User: How can a binder cover a site that combines a water-exposed strand edge, needing hydrogen-bond partners, with nonpolar helix side chains? The target is Hcp protein from Burkholderia, and the design is an 82-residue minibinder.

Target sequence: MLAGIYLKVKGKTQGEIKGSVVQEGHDGKIHILAFKNDYDMPARLQEGLTPAAAARGTITLTKEMDRSSPQFLQALGKREMMEEFEITIHRPKTDTTGGDLTELLFTYKFEKVLITHMDQYSPTPHKDDSNGIKEGLLGYIEEIKFTYSGYSLEHAESGIAGAANWTNG

Starting binder: SKRKEVKEAYIKLLQFMVDEAEKVREKRAENDDDDDDDIDELEDEAEEAMEEAWESFIKKYPDAIEVNDDGGYRITFSADDQ

Predicted starting complex, target first:
């Protein structure tokens, strides 16, 4: 459809890690099916312990395996720091007279990203055997977990932004 | 270690599969004709090559892949595997 979640990422060693998106405005980005924040601070407050301020967040992305997949696995194996890690969320436009079918809704920019886990699997379902190849997709699903030290989130229409940063201080 | 060897071999497998898929995509972008018999043959060849590479990997590393009850499979890597 017209809404979507896209990832743009640049690794310190590998440079830009391109996905298989060929859509105008998103060419070379990585299409994301699901985005889940798994932040879990240890609950020590009822025991009189204060959680450390340096806790890192953890996020799980679900995506179709594509040309980026071997590079993510390489980054995991080499513990490669990601220099850019930007997730954009788009929604359908209500007014398409300008030709653009989607609009930016939110931008997340994550800092000091490390890939920590990859889980790749075949879906059970019927896949169109030709469309995946034609679009550069491998026909499989992967879940990628990453940690980050901080992020910013901006609501595009209003320009209202917030940020979080995990430090030891 | 054995898991590191599996990971490296699997990365090579994925890169091969990506290369095959990209070959087909580039050919289609070049021709504009989705009924071209040469492109359909290229797709069939790419799919067969990818399947053969999968089978070769599984044969060499039979314990690397978890097979699901419905015939699917799963493979997992973690930074803690080091």
């Amino acid at each position: 459809m017209l809404a979507g979640i896209y990832l743009k990422v640049k690794g310190k060693t590998q440079g830009e890690i391109k996905g298989s998106v060929v859509q105008e405005g998103h060419d070379g980005k990585i299409h994301i099916l699901a985005f889940k924040n798994d932040y879990d601070m240890p609950a020590r407050l009822q025991e009189g312990l204060t959680p450390a301020a340096a806790a890192r967040g953890t996020i799980t992305l679900t995506k179709e395996m594509d040309r980026s997949s071997p590079q993510f696995l390489q980054a995991l194996g080499k513990r490669e720091m990601m220099e850019e890690f930007e997730i954009t969320i788009h929604r359908p436009k209500t007014d398409t007279t300008g030709g653009d079918l989607t609009e930016l809704l939110f931008t997340y920019k994550f800092e000091k990203v490390l890939i920590t886990h990859m889980d790749q699997y075949s879906p059970t379902p019927h896949k169109d055997d030709s469309n995946g190849i034609k679009e550069g997709l491998l026909g499989y699903i992967e879940e990628i977990k990453f940690t980050y030290s901080g992020y910013s989130l901006e609501h595009a229409e209003s320009g209202i932004a917030g940020a979080a940063n995990w430090t030891n201080g | 270690s054995k898991r590191k060897e599996v990971k490296e071999a699997y990365i090579k497998l994925l890169q091969f599969m990506v290369d095959e898929a990209e070959k087909v995509r580039e050919k289609r972008a070049e021709n504009d004709d989705d009924d071209d018999d040469d492109i359909d043959e290229l797709e069939d060849e790419a799919e067969e090559a990818m399947e053969e590479a999968w089978e070769s990997f599984i044969k060499k590393y039979p314990d690397a892949i978890e097979v699901n009850d419905d015939g699917g499979y799963r493979i997992t890597f973690s930074a803690d595997d080091q």

Model: The binder pairs its second strand with that edge and lays its first helix across target P70 and L73. All structures and outcomes here are computed, not measured. Each trial alters the parent sequence, meaning the best design so far.

User: Is W to H at position 54 an affinity-maturing substitution?

Model: Yes, predicted affinity matures, and H54 is kept. In the binder's second helix, W54 lies against target Y140 and hydrogen-bonds to it, whereas histidine only grazes it. Binder I11 gains target Q74, but the contacts don't clearly explain the improvement.

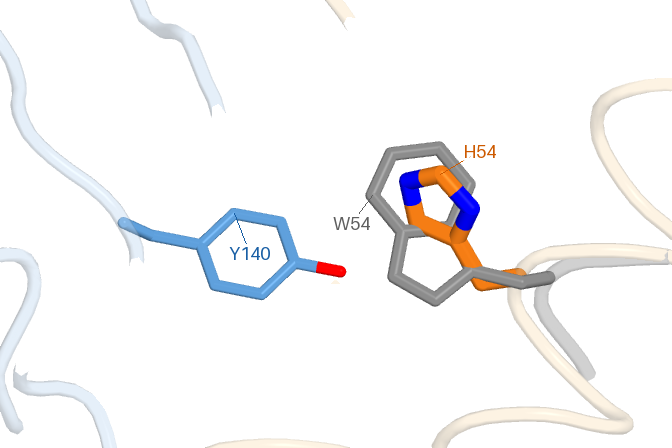
W to H at position 54 beside target Y140, with the old side chain gray, the new one orange and target residues blue. In every panel, a dashed line is a polar contact in that particular model; the discussion ignores those that don't recur across predictions.

User: What happens to affinity with R to Y at position 28?

Model: Predicted affinity holds steady, so the parent sequence stays. This first-helix arginine has no stable target contact, and tyrosine reaches target K134 without evident benefit.

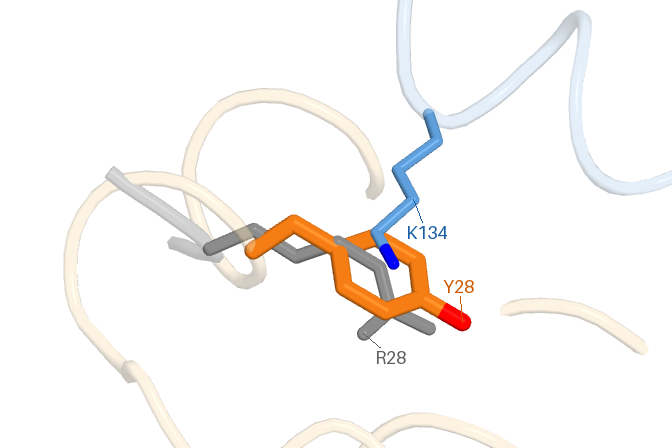
R to Y at position 28, with target K134.

User: Does F to L at position 77 make the binder stickier?

Model: No, it is predicted to be far less sticky. On the binder strand, F77 rests on target L73 and pairs with the backbone of target M118. The leucine variant cannot be placed reliably, suggesting that the ring helps seat the strand.

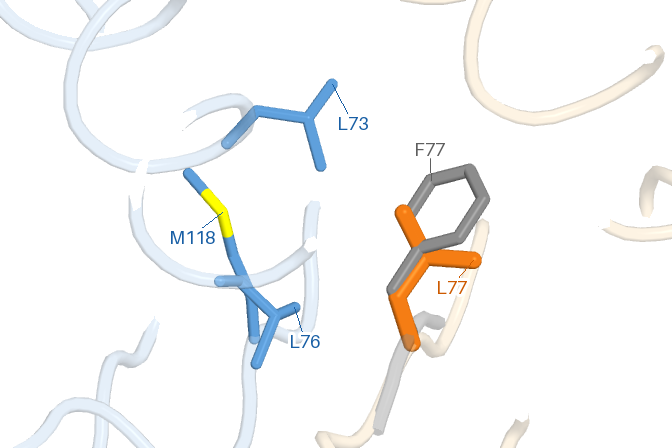
F to L at position 77, with target L73, L76 and M118.

User: What is the net effect of R to A at position 74?

Model: A net loss in predicted binding. The strand's arginine lies against target D119 and Y121, forming a salt bridge with the aspartate. Alanine merely brushes target Q120 and Y121, so the missing charge and reach probably account for the loss.

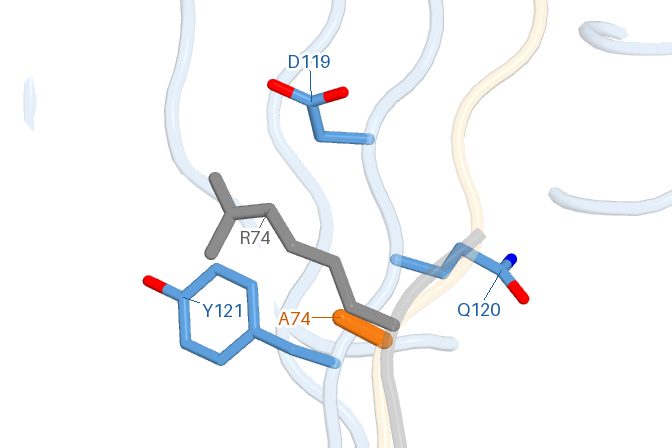
R to A at position 74, with target D119, Q120 and Y121.

User: Do Y to I at position 10 and A to V at position 79 together gain affinity?

Model: No, they greatly reduce predicted affinity, leaving no dependable binding arrangement. In the parent sequence, first-helix Y10 touches target L73 and hydrogen-bonds to target Q120, while loop residue A79 bonds through its backbone to target T116 and R79. Either substitution could be responsible.

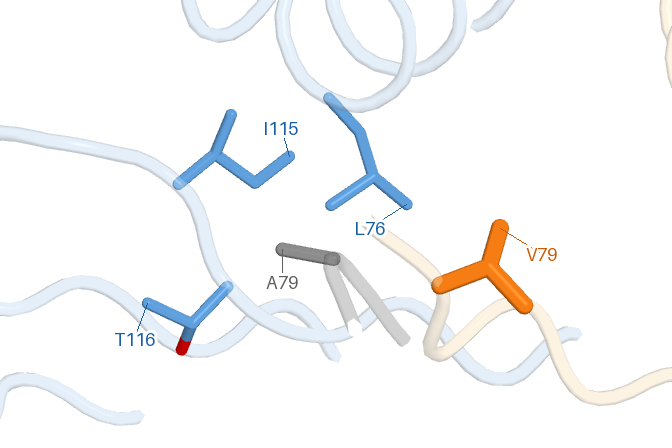
A to V at position 79, with target L76, I115 and T116.

User: True or false: K to N at position 7 with A to P at position 79 strengthens binding.

Model: False; modelled binding gets much weaker. First-helix K7 lies on target L73 and G77, contacts that asparagine loses. Proline touches target L76 and T116 but drops alanine's backbone hydrogen bonds, perhaps partly because it has no amide hydrogen. The trial cannot separate these effects.

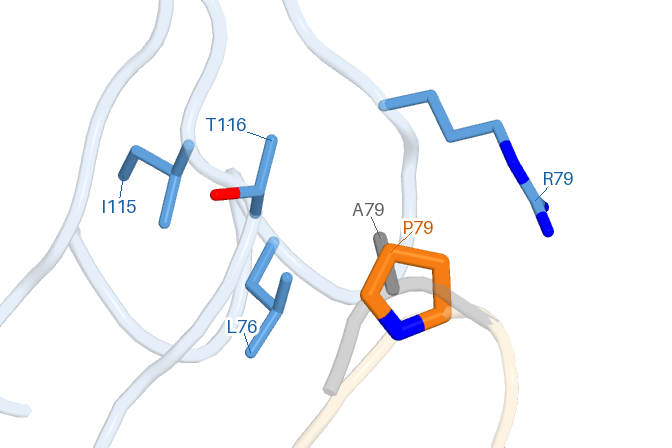
A to P at position 79, with target L76, R79 and T116.

User: Would F to Y at position 77 mature affinity?

Model: No, it severely erodes predicted affinity. Only a hydroxyl is added, yet the binder no longer settles convincingly on the target. The nonpolar surroundings of target L73 may leave that group without room or a partner.

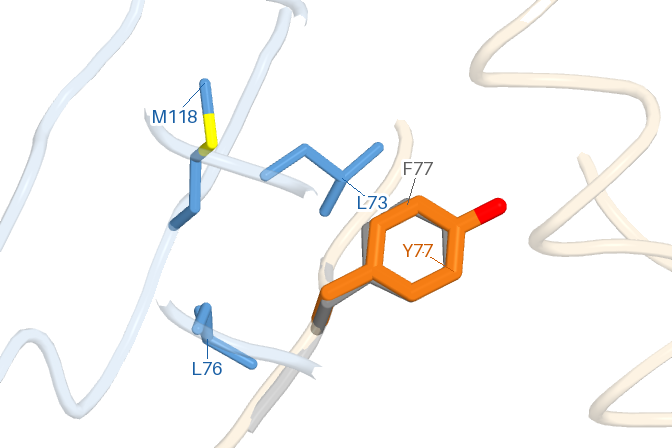
F to Y at position 77, with target L73, L76 and M118.

User: How does affinity respond to K to L at position 7 plus S to D at position 78?

Model: Predicted affinity rises, and both enter the parent sequence. Leucine keeps the contact with target L73, though not G77, plausibly suiting that nonpolar neighbor better than lysine does. Binder strand position 78 only skims the target before and after, while binder A79 gains target L76. Neither substitution can take sole credit.

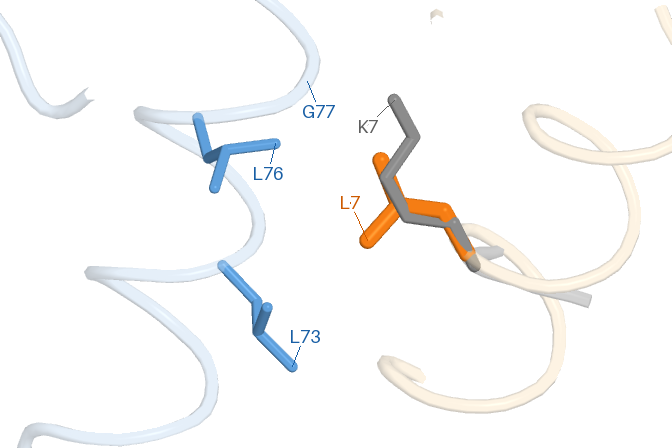
K to L at position 7, with target L73, L76 and G77.

User: Is the binder stickier with D to Y at position 80?

Model: No, it is computed to be far less sticky, with no trustworthy placement. The loop aspartate hardly meets target R79, so direct contacts don't explain a loss this large.

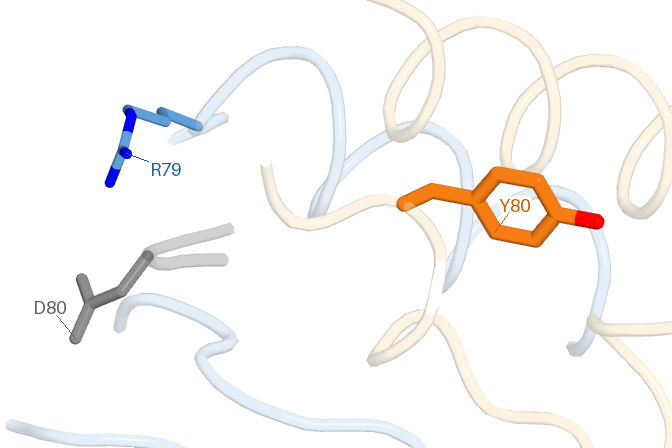
D to Y at position 80 near target R79, with the variant laid onto the earlier design's pose.

User: What is the net effect of G to F at position 72 with I to R at position 75?

Model: A net loss in expected binding. On the binder strand, phenylalanine spreads over target S122 through P125, which glycine scarcely reaches. Arginine retains isoleucine's backbone bond to target Q120 and adds contact with target Y140. The broader contact doesn't explain the decline, and either substitution could cause it.

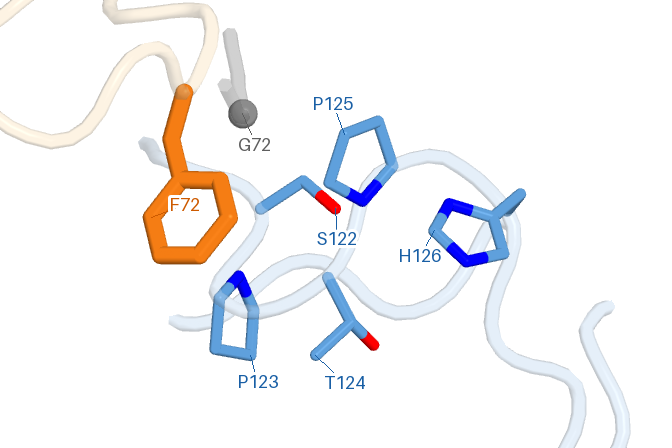
G to F at position 72, with target S122 through H126.

User: Are A to L at position 46 and F to L at position 77 a gain-of-affinity pair?

Model: No, predicted affinity drops sharply. Binder position 46, in the second helix, loses its faint touch on target I133. Binder L77 keeps the backbone pairing but loses the ring's contacts with target L73 and L76, consistent with its earlier result alone.

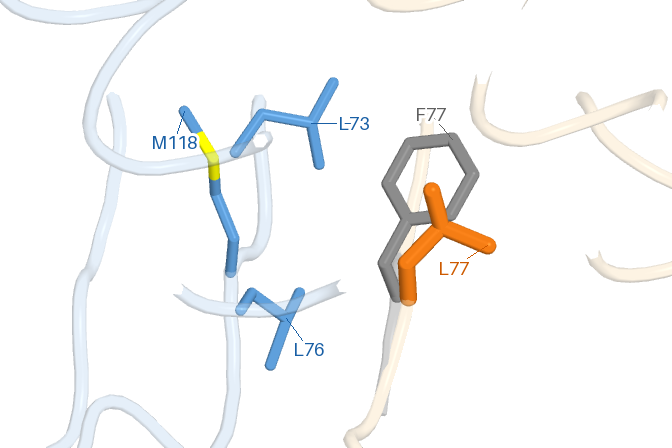
F to L at position 77, with target L73, L76 and M118.

User: True or false: E to D at position 43 with F to Y at position 77 strengthens binding.

Model: False; predicted binding is far weaker. Second-helix E43 hydrogen-bonds to the backbone of target I133, and the shorter aspartate loses that hold. Tyrosine preserves phenylalanine's contacts here, but its earlier result alone suggests that it contributes to the loss.

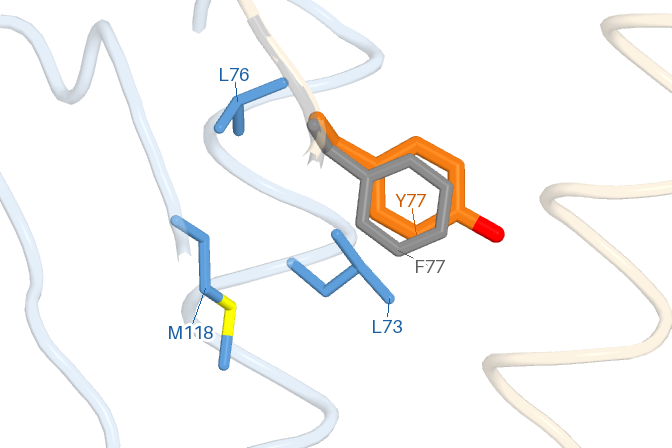
F to Y at position 77, with target L73, L76 and M118.

User: Would L to Q at position 14 count as affinity-maturing?

Model: No, computed affinity stays flat, and L14 remains. This first-helix leucine touches target M65, S69 and P70. Glutamine trades target S69 for L73 and hydrogen-bonds to target Q120, possibly offsetting the cost of burying a polar group.

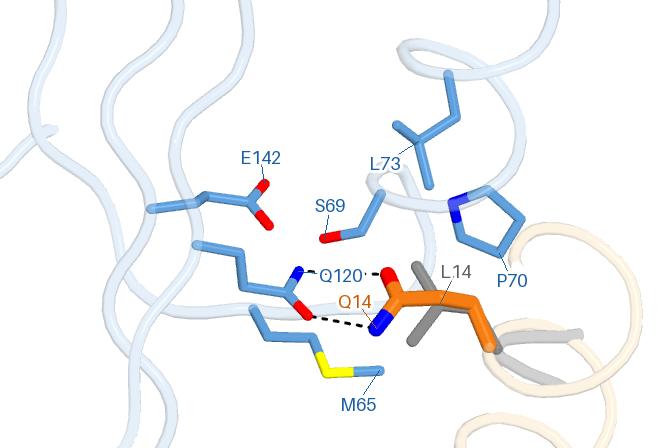
L to Q at position 14, with target M65, P70, L73 and Q120.

User: What happens to affinity with A to E at position 79?

Model: It holds steady in the prediction, so alanine stays. Glutamate gives up contact with target L76 but preserves the backbone bonds to target T116 and R79, which may matter more here than side-chain size.

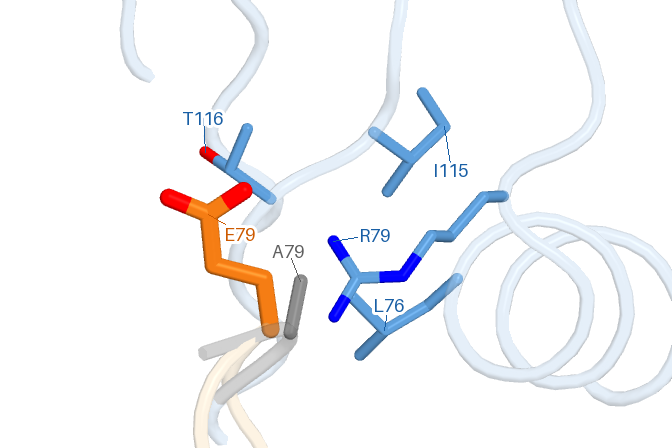
A to E at position 79, with target L76, R79 and T116.

User: Does F to M at position 77 make it stickier?

Model: No, much less sticky, as modelled. Methionine keeps the contacts with target L73, L76 and M118, although binder H54 loses a hydrogen bond that it makes to target Y140 in the parent sequence. Together with leucine and tyrosine, this suggests a need for a rigid, wholly nonpolar ring.

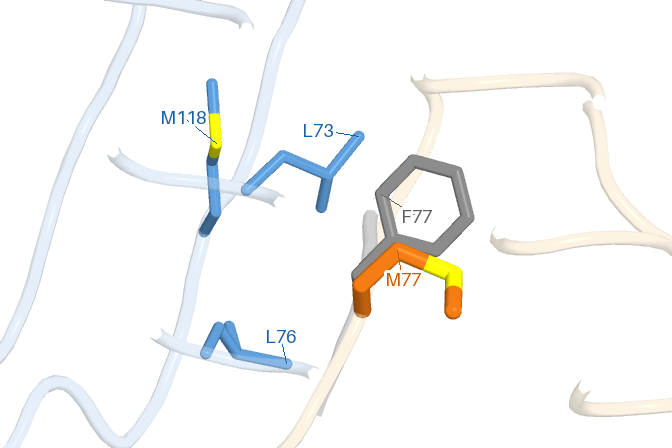
F to M at position 77, with target L73, L76 and M118.

User: What is the net effect of Y to F at position 73?

Model: A net gain in predicted binding, and F73 is carried forward. The binder's tyrosine pairs with target S122 through the backbone. Phenylalanine keeps that pairing and also nestles against target Q120, Y121, S122 and Y140, perhaps because the ring buries more easily without a hydroxyl.

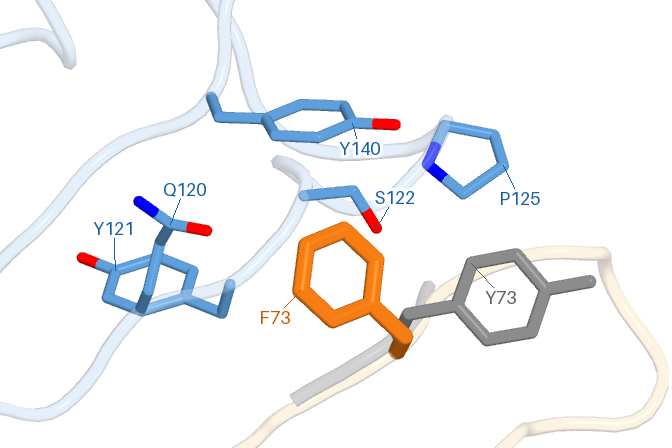
Y to F at position 73, with target Q120, Y121, S122 and Y140.

User: Is I to M at position 75 a gain-of-affinity substitution?

Model: No, it greatly reduces predicted affinity. The backbone bond to target Q120 survives, but binder F73 loses target Y121. Isoleucine's beta-branching favors strands and may brace this one, which would also fit the loss in the trial containing arginine here.

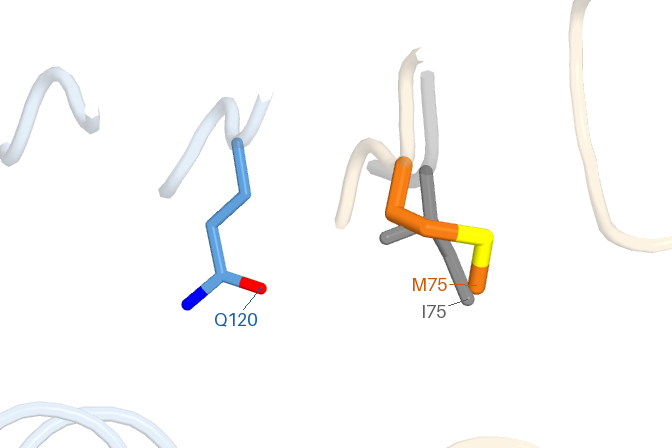
I to M at position 75, with target Q120.

User: Which design is best overall?

Model: The one carrying K to L at position 7, W to H at position 54, Y to F at position 73 and S to D at position 78. It is predicted to bind far better than the start, with a confidently modelled interface.

Final binder: SKRKEVLEAYIKLLQFMVDEAEKVREKRAENDDDDDDDIDELEDEAEEAMEEAHESFIKKYPDAIEVNDDGGFRITFDADDQ

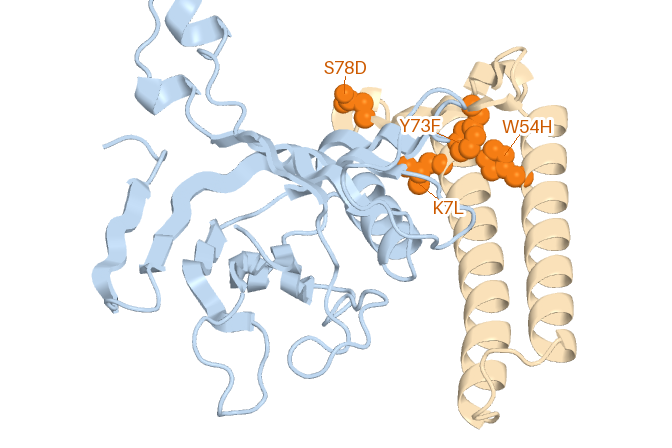
The whole final complex, with the target pale blue, the binder pale orange and side chains differing from the start as orange spheres.

User: What does this target want from a binder?

Model: The predictions favor backbone pairing from binder positions 73, 75, 77 and 79 to target S122, Q120, M118 and T116. Along that binder strand, they prefer phenylalanine at 73 and especially 77, isoleucine at 75, and arginine at 74 opposite target D119. On the binder's first helix, the largely nonpolar L7, Y10, I11 and L14 cover target P70 and L73, with glutamine tolerated at 14 and the benefit of L7 seen only alongside D78. Histidine is favored over tryptophan at binder position 54, beside target Y140.

They disfavor leucine, tyrosine or methionine at binder position 77, methionine at 75, alanine at 74 and tyrosine at 80. Proline and valine at 79 are suspect, though each appears only with another substitution. Above all, the predictions favor an intact strand pairing with well-fitted side chains over simply adding contacts.